Engineer: Which surface of the target does the binder cover?

Analyst: A patch where a helix runs into a loop, with a strand alongside. It mixes positively charged side chains with aromatic and aliphatic ones. The target is a type II toxin-antitoxin system RelE/ParE family toxin from an unclassified Rhizobium, possibly a single domain of it. Every structure and binding effect here is a computed estimate, and none is a measurement.

Engineer: The binder is a nanobody, numbered sequentially along its chain with no antibody scheme.

The target sequence is: MAELVFTNRAKRDLRRMWQTIARHNNTAADGLYQRMMAKLQRASAYPFIGPARPEIAERARVIVEGNYIAIYEPTNTGILVVGIVDGRRDPETW

The starting nanobody is: QVQLQESGGGLVQAGGSLRLSCAASGSDFSDAQMGWYRQAPGKQREFVAISSPDAIQYAGSVKGRFTISRDNAKNTVYLQMNSLEPEDTAVYYCNVATIDDPYWGQGTQVTVSA

Here is the predicted structure of the unmutated complex.
Amino acid sequence: MAELVFTNRAKRDLRRMWQTIARHNNTAADGLYQRMMAKLQRASAYPFIGPARPEIAERARVIVEGNYIAIYEPTNTGILVVGIVDGRRDPETW
Amino acid sequence: QVQLQESGGGLVQAGGSLRLSCAASGSDFSDAQMGWYRQAPGKQREFVAISSPDAIQYAGSVKGRFTISRDNAKNTVYLQMNSLEPEDTAVYYCNVATIDDPYWGQGTQVTVSA
């Protein structure tokens, strides 16, 4: 069973990502959201497809879509998404 | 075109050993998650072992008896199965997964007799 779970921070990040793109193009914002979700759902079934990023956190792995980076960790039943950040921003602010 | 070729299954007595191989072709999978799953009759497919560039994991039921390894130059993943038990009887599936696509082998039968 593959579970995709988001922290409260990650839910807010996902909404902010959509809103940022939607200011200019709602269709593009929806497309980005759908592609990110598809990648995260794949990672929930195959938790080690995202490269490890231990400099972010011990169990952190990442998935990239466009300019955005989803930060997740594997769990016993899938993944937990802990944040979604604009990869063009300073990594120290993530 | 990606193709997976599994080999090494068969019939073996309890306590015996088998080595499964899965050769992938059609792409470079050195960064992929590669692994083995199995499905016994009437049961759900279950995780056995996976290898990624930075992690190896085993199902608790096979830890200590099974060893996964990979040869990136050959795009091949192996499963060494020692101390086989009748409960290991299943069809074993090779899996190669990237962020874009998962690929599955056709399966190879492993039968462990008492």

Each mutant is built on, and compared with, the best design so far, which we call the template. What does Thr98Ser in the binder's CDR3 do?

Analyst: That mutant is expected to be a weaker binder. Serine keeps the hydroxyl and drops a methyl group, but neither the starting design nor the mutant has a reliable placement on the target, so contacts cannot explain the loss.

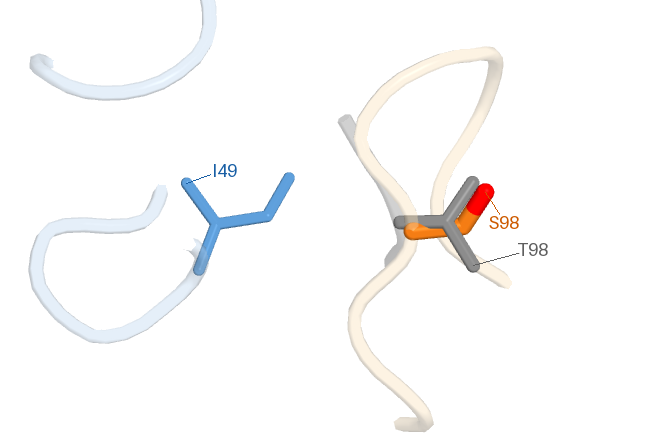
Thr98Ser near target Ile49, with the old side chain gray, the new one orange and the target's residues blue. Each close-up shows one of several predicted models, with close polar atoms joined by dashes; some don't hold up in repeat predictions, and the text doesn't count them.

Engineer: What about Gln33Asn in CDR1?

Analyst: A weaker binder is the expectation here too. The amide now sits on a shorter side chain, and how the nanobody docks remains uncertain.

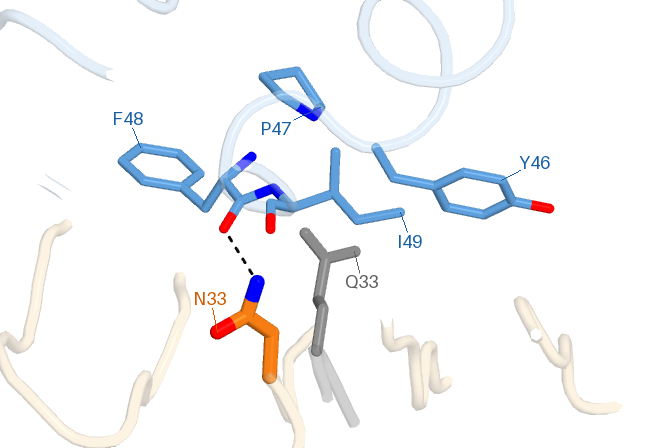
Gln33Asn with target Tyr46, Pro47, Phe48 and Ile49.

Engineer: And Gln33Tyr, an aromatic ring at the same position?

Analyst: It is also predicted to bind more weakly. There is still no dependable binding mode from which to read a cause, and the starting design remains the template.

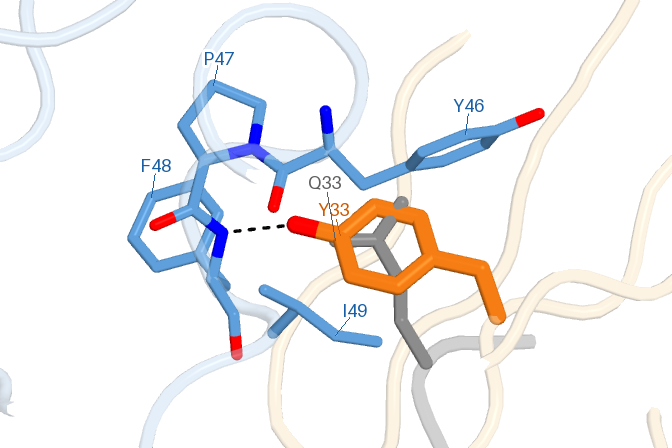
Gln33Tyr with target Tyr46, Pro47, Phe48 and Ile49.

Engineer: How does Pro102Glu in CDR3 fare?

Analyst: This one is expected to be a stronger binder, and it becomes the template. The nanobody now has a well-defined position on the target. Glu102 forms a salt bridge with Arg42 on the target's helix, and it both hydrogen bonds to and rests against Tyr46 in the target's loop. Those contacts may help, but so may removing proline, whose ring restricts the backbone.

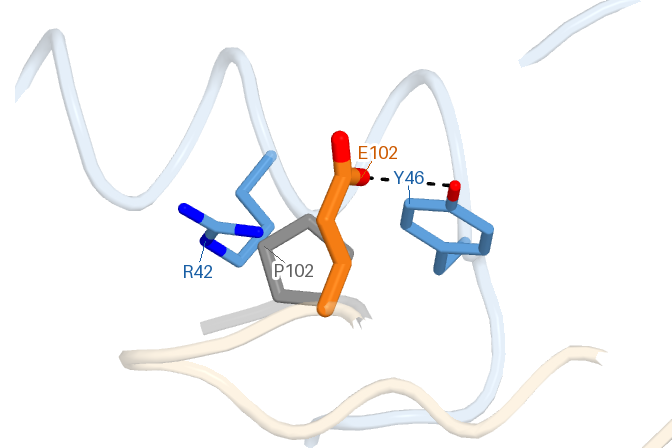
Pro102Glu with target Arg42 and Tyr46.

Engineer: Pro53Ala replaces a proline in CDR2. What happens?

Analyst: Predicted binding is about the same. Neither residue makes lasting contact with the target. Elsewhere, binder Ser52 meets target Phe48, binder Asp54 hydrogen bonds to the backbone of target Ala52, and binder Ile99 leans on target Arg42. These additions bring no net gain, so Pro53 stays.

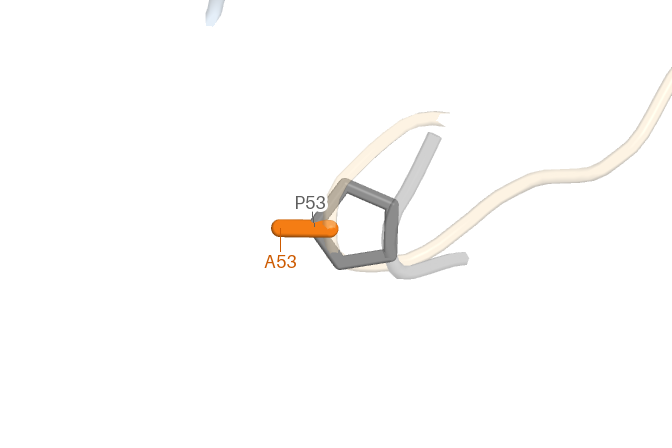
Pro53Ala, with no target residue close enough to be drawn.

Engineer: What does Thr98Val do in CDR3?

Analyst: It is expected to give a weaker binder. Threonine and valine both only graze target Arg42 and Ile49, but binder Asp100 loses its backbone hydrogen bond to Arg42. Since serine also fares worse, threonine's hydroxyl and branched shape may together help set the conformation of CDR3.

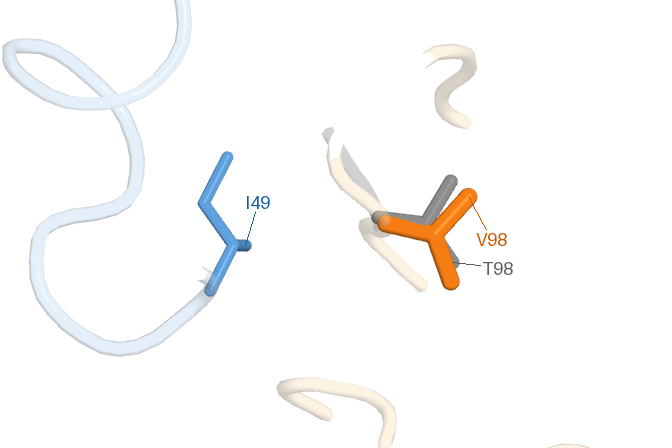
Thr98Val near target Ile49.

Engineer: And Asp101Ser, further along that loop?

Analyst: No real change in binding is expected. Aspartate only brushes target Arg42, whereas Ser101 hydrogen bonds to it through the backbone, and binder Asp54 gains a bond to the backbone of target Ala52. The negative charge at 101 seems dispensable, but the template keeps it.

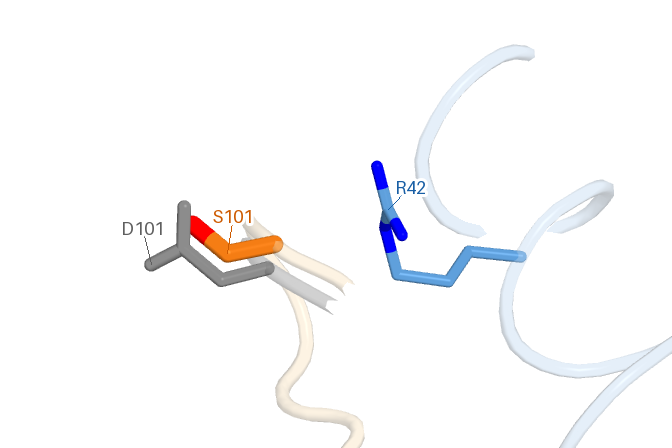
Asp101Ser with target Arg42.

Engineer: What comes of Ala55Arg in CDR2?

Analyst: The mutant is expected to be a weaker binder. Alanine and arginine both lie against target Phe48, so the longer side chain finds no new partner, and the contacts do not account for the loss.

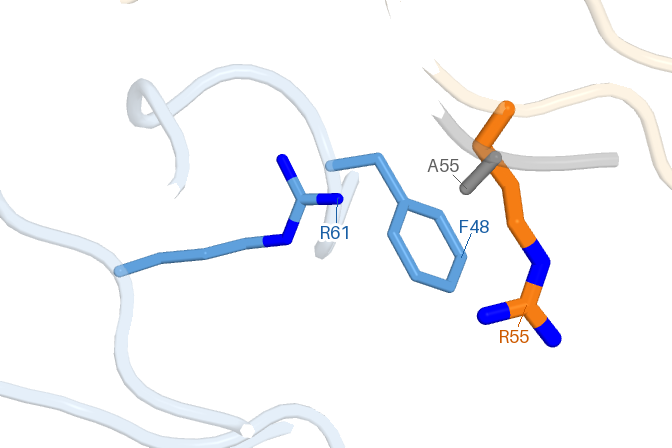
Ala55Arg with target Phe48 and Arg61.

Engineer: What about its neighbor, with Asp54Ser?

Analyst: Binding is predicted to weaken. Asp54 forms a salt bridge with Arg61 on the target's strand, while serine offers that arginine only a hydrogen bond. A neutral hydroxyl is probably a poor substitute for a carboxylate facing a positive charge.

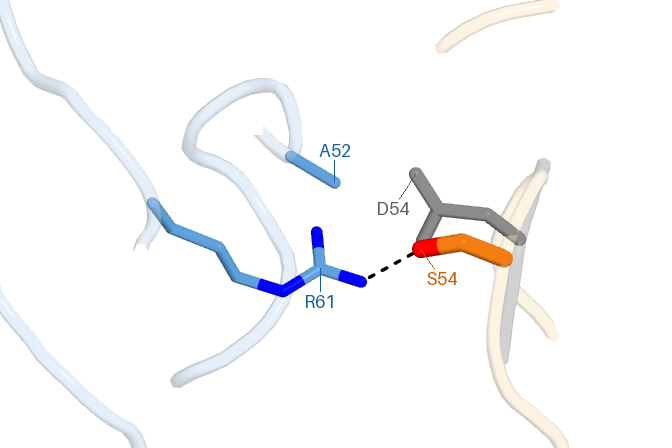
Asp54Ser with target Ala52 and Arg61.

Engineer: How does Ala97Leu in CDR3 compare with the template?

Analyst: It is expected to be a far weaker binder. Ala97 sits against target Tyr46, and with leucine the nanobody no longer has a reliable placement. The likely reason is that a methyl group fits beside that ring, while a larger, branched side chain crowds it.

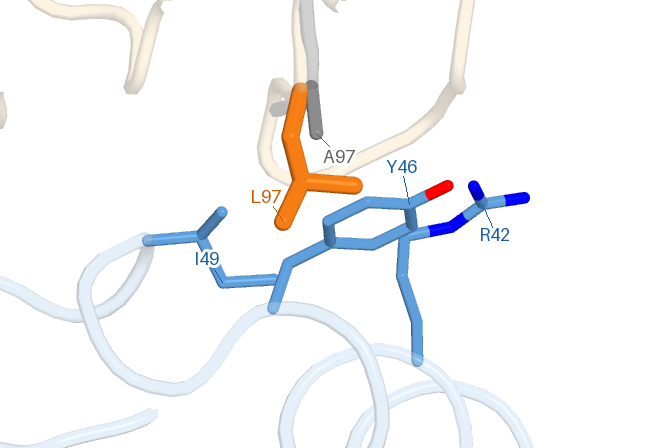
Ala97Leu laid onto the earlier design's pose, with target Arg42, Tyr46 and Ile49.

Engineer: Back at position 55, what does Ala55Lys do?

Analyst: It should bind about as well as the template, according to the prediction. Lysine rests on target Phe48 just as alanine does. Length and positive charge alone therefore seem not to explain arginine's result, which may involve its broad guanidinium group. Ala55 stays.

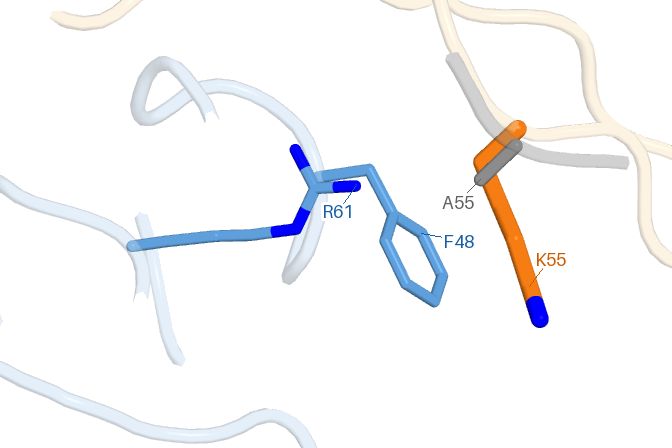
Ala55Lys with target Phe48 and Arg61.

Engineer: What about Gln33Ala in CDR1?

Analyst: That is expected to be a far stronger binder, and it joins Pro102Glu in the template. Gln33 lies against target Tyr46 and hydrogen bonds to the backbone of target Phe48, whereas alanine only skims Tyr46 and Ile49.

The surrounding contacts rearrange. Binder Ile50 moves from Phe48 to Tyr46, binder Ser52 meets Phe48, and binder Ile99 leaves Ile49. A backbone hydrogen bond to target Arg42 comes from binder Thr98 in place of Asp100. My inference is that a small residue lets the target's loop settle better against the nanobody, which outweighs glutamine's own contacts.

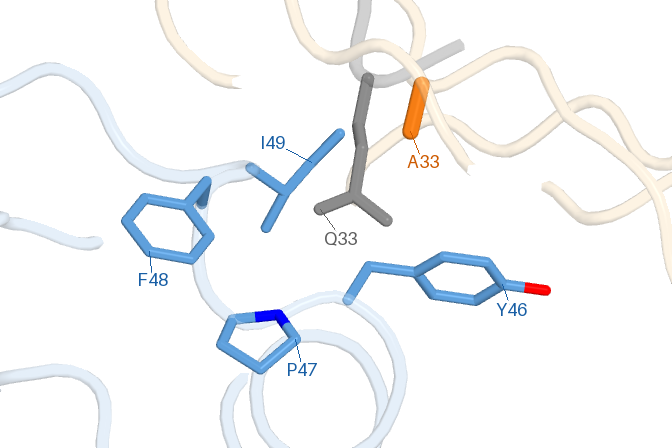
Gln33Ala with target Tyr46, Pro47, Phe48 and Ile49.

Engineer: On that template, how does Asp54Gln in CDR2 fare?

Analyst: The expectation is a weaker binder. The salt bridge to target Arg61 disappears, and glutamine makes only glancing contact with it and with target Ala52. Both neutral replacements fall short, which suggests that the negative charge matters.

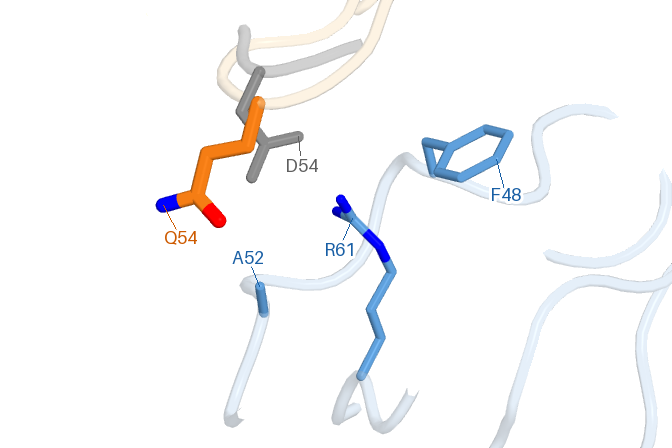
Asp54Gln with target Phe48, Ala52 and Arg61.

Engineer: And Ile99Leu in CDR3?

Analyst: Expected binding is essentially unchanged. Ile99 nestles against target Lys39, Arg42 and Ile63, with a backbone hydrogen bond to Arg42. Leucine keeps Lys39 and Ile63 but trades the Arg42 contacts for target Ile49. Either aliphatic shape seems to suit this surface, where the carbon stems of basic residues also offer nonpolar contact. Ile99 is retained.

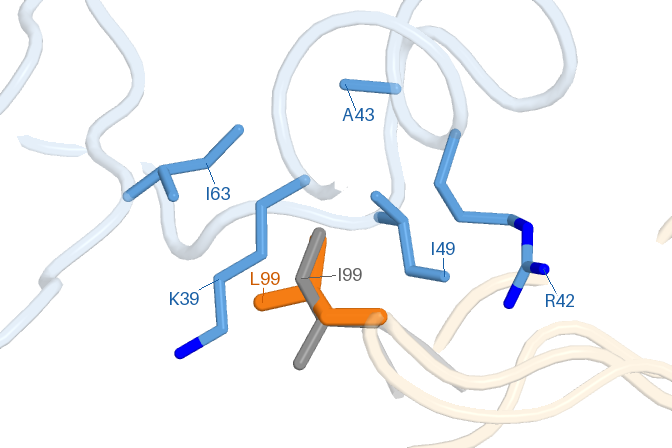
Ile99Leu with target Lys39, Arg42, Ala43, Ile49 and Ile63.

Engineer: What does Ala33Met do in CDR1?

Analyst: It is expected to make a weaker binder. Methionine presses against target Tyr46, Phe48 and Ile49, far more contact than alanine makes. Still, glutamine and methionine both trail alanine, and asparagine and tyrosine trail glutamine on the starting design. Leaving room here seems more useful than filling it.

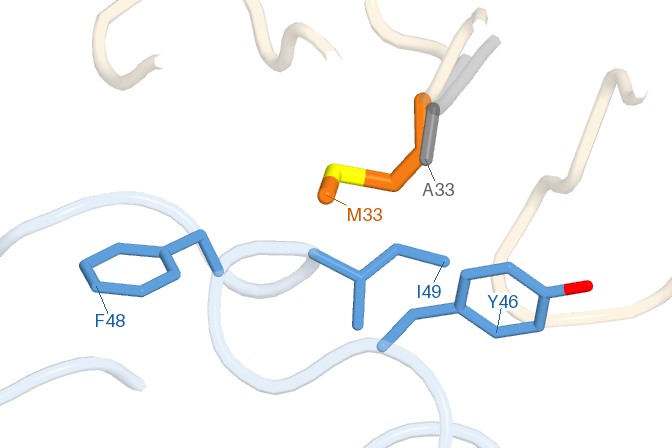
Ala33Met with target Tyr46, Phe48 and Ile49.

Engineer: How about Ser52Tyr in CDR2?

Analyst: This mutant is expected to be a stronger binder, so Tyr52 enters the template. Serine touches only target Phe48, while tyrosine spreads across Tyr46, Phe48 and Ile49. These are the residues Met33 reaches, but from position 52 a broad ring can apparently cover them without disturbing the fit.

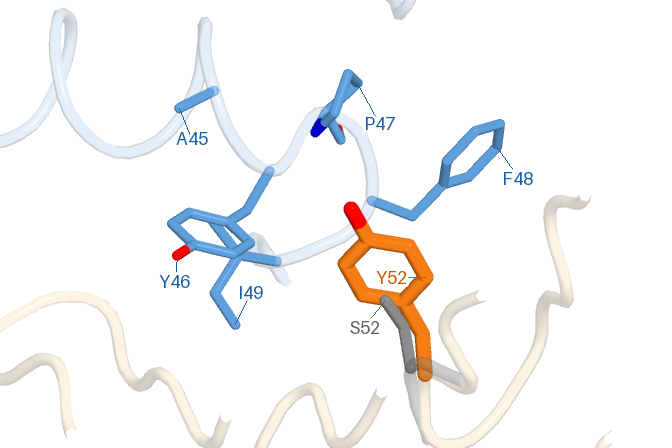
Ser52Tyr with target Ala45, Tyr46, Pro47, Phe48 and Ile49.

Engineer: Glu102Lys reverses a charge in CDR3. What follows?

Analyst: The two are expected to bind about equally well. In this template Glu102 hydrogen bonds to target Tyr46 and lies against it, with no salt bridge to target Arg42. Lysine loses the hydrogen bond and keeps the packing. The earlier gain may thus owe more to replacing proline, or to a long side chain beside Tyr46, than to charge. Glu102 stays.

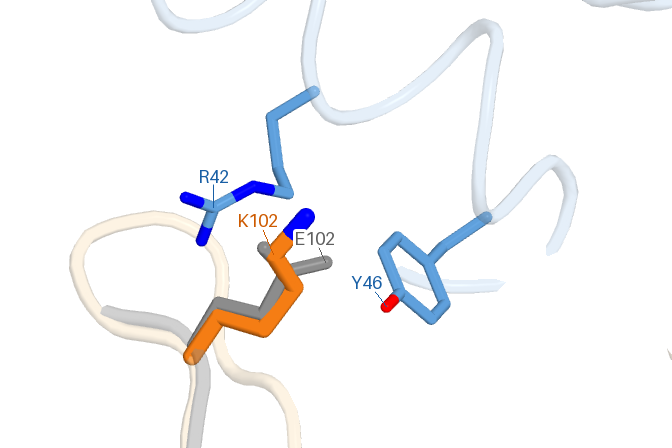
Glu102Lys with target Arg42 and Tyr46.

Engineer: What about Asp100Glu in the same loop?

Analyst: It makes little difference to predicted binding, and the template keeps Asp100. Aspartate only grazes target Lys39 and Arg42, while the longer glutamate forms a salt bridge with Lys39. The cost of displacing water and fixing flexible side chains may cancel what that pair gains.

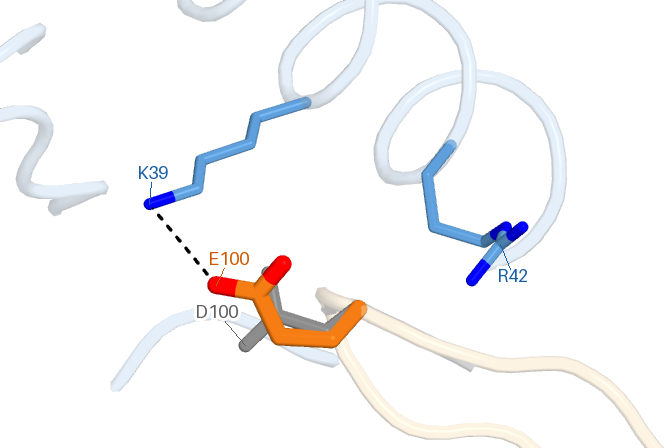
Asp100Glu with target Lys39 and Arg42.

Engineer: And Ala55Leu in CDR2?

Analyst: Binding is expected to stay about level, so the mutation is not carried forward. Leucine contacts target Phe48 as alanine does, while binder Asp101 loses a backbone hydrogen bond to target Arg42. Extra bulk at 55 appears to add nothing.

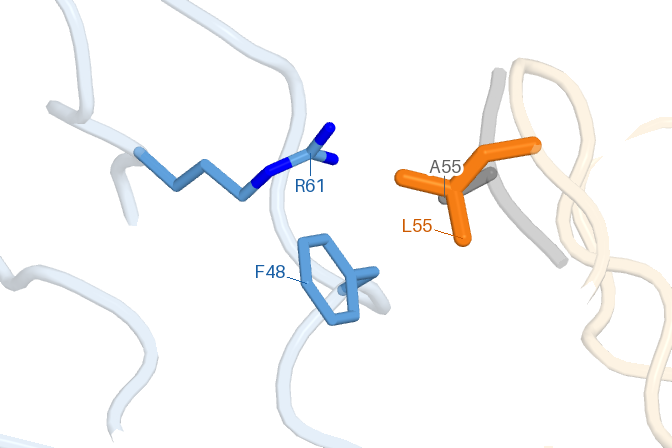
Ala55Leu with target Phe48 and Arg61.

Engineer: Which design is best overall?

Analyst: The one carrying Gln33Ala+Ser52Tyr+Pro102Glu. It is expected to be a far stronger binder than the starting nanobody, and its interface is confidently modelled.

Its sequence is: QVQLQESGGGLVQAGGSLRLSCAASGSDFSDAAMGWYRQAPGKQREFVAISYPDAIQYAGSVKGRFTISRDNAKNTVYLQMNSLEPEDTAVYYCNVATIDDEYWGQGTQVTVSA

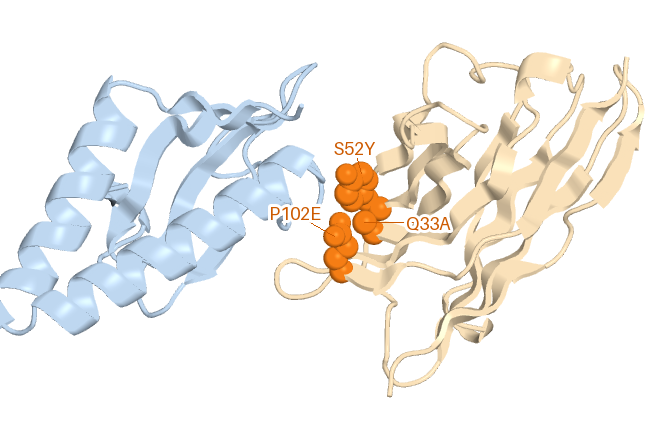
The whole final complex, with the target pale blue, the binder pale orange and the side chains that differ from the start as orange spheres.

Engineer: So what does this target want from a binder?

Analyst: The predictions favor a close fit around the target's loop. Target Tyr46 is surrounded by binder Ile50, Tyr52, Asn95, Ala97 and Glu102, with Asn95 and Glu102 supplying hydrogen bonds. Target Phe48 is covered by binder Tyr52, Ala55 and Gln57. On one side, the binder's backbone at Thr98, Ile99 and Asp101 hydrogen bonds to target Arg42, and Ile99 reaches target Lys39 and Ile63. On the other, binder Asp54 pairs with target Arg61.

In the binder, the favored choices are alanine at 33 and 97, an aromatic ring such as tyrosine at 52, a negative charge at 54, threonine at 98, and isoleucine or leucine at 99. Position 102 takes a long side chain of either charge, while 53, 100 and 101 tolerate the changes tried. Positions 50, 57 and 95 are never varied, so their preferences are unknown.

The predictions argue against bulk at 33 or 97, neutral residues at 54, arginine at 55, serine or valine at 98, and proline at 102. They favor leaving room for the target's loop, then covering it from a position that has space for a ring.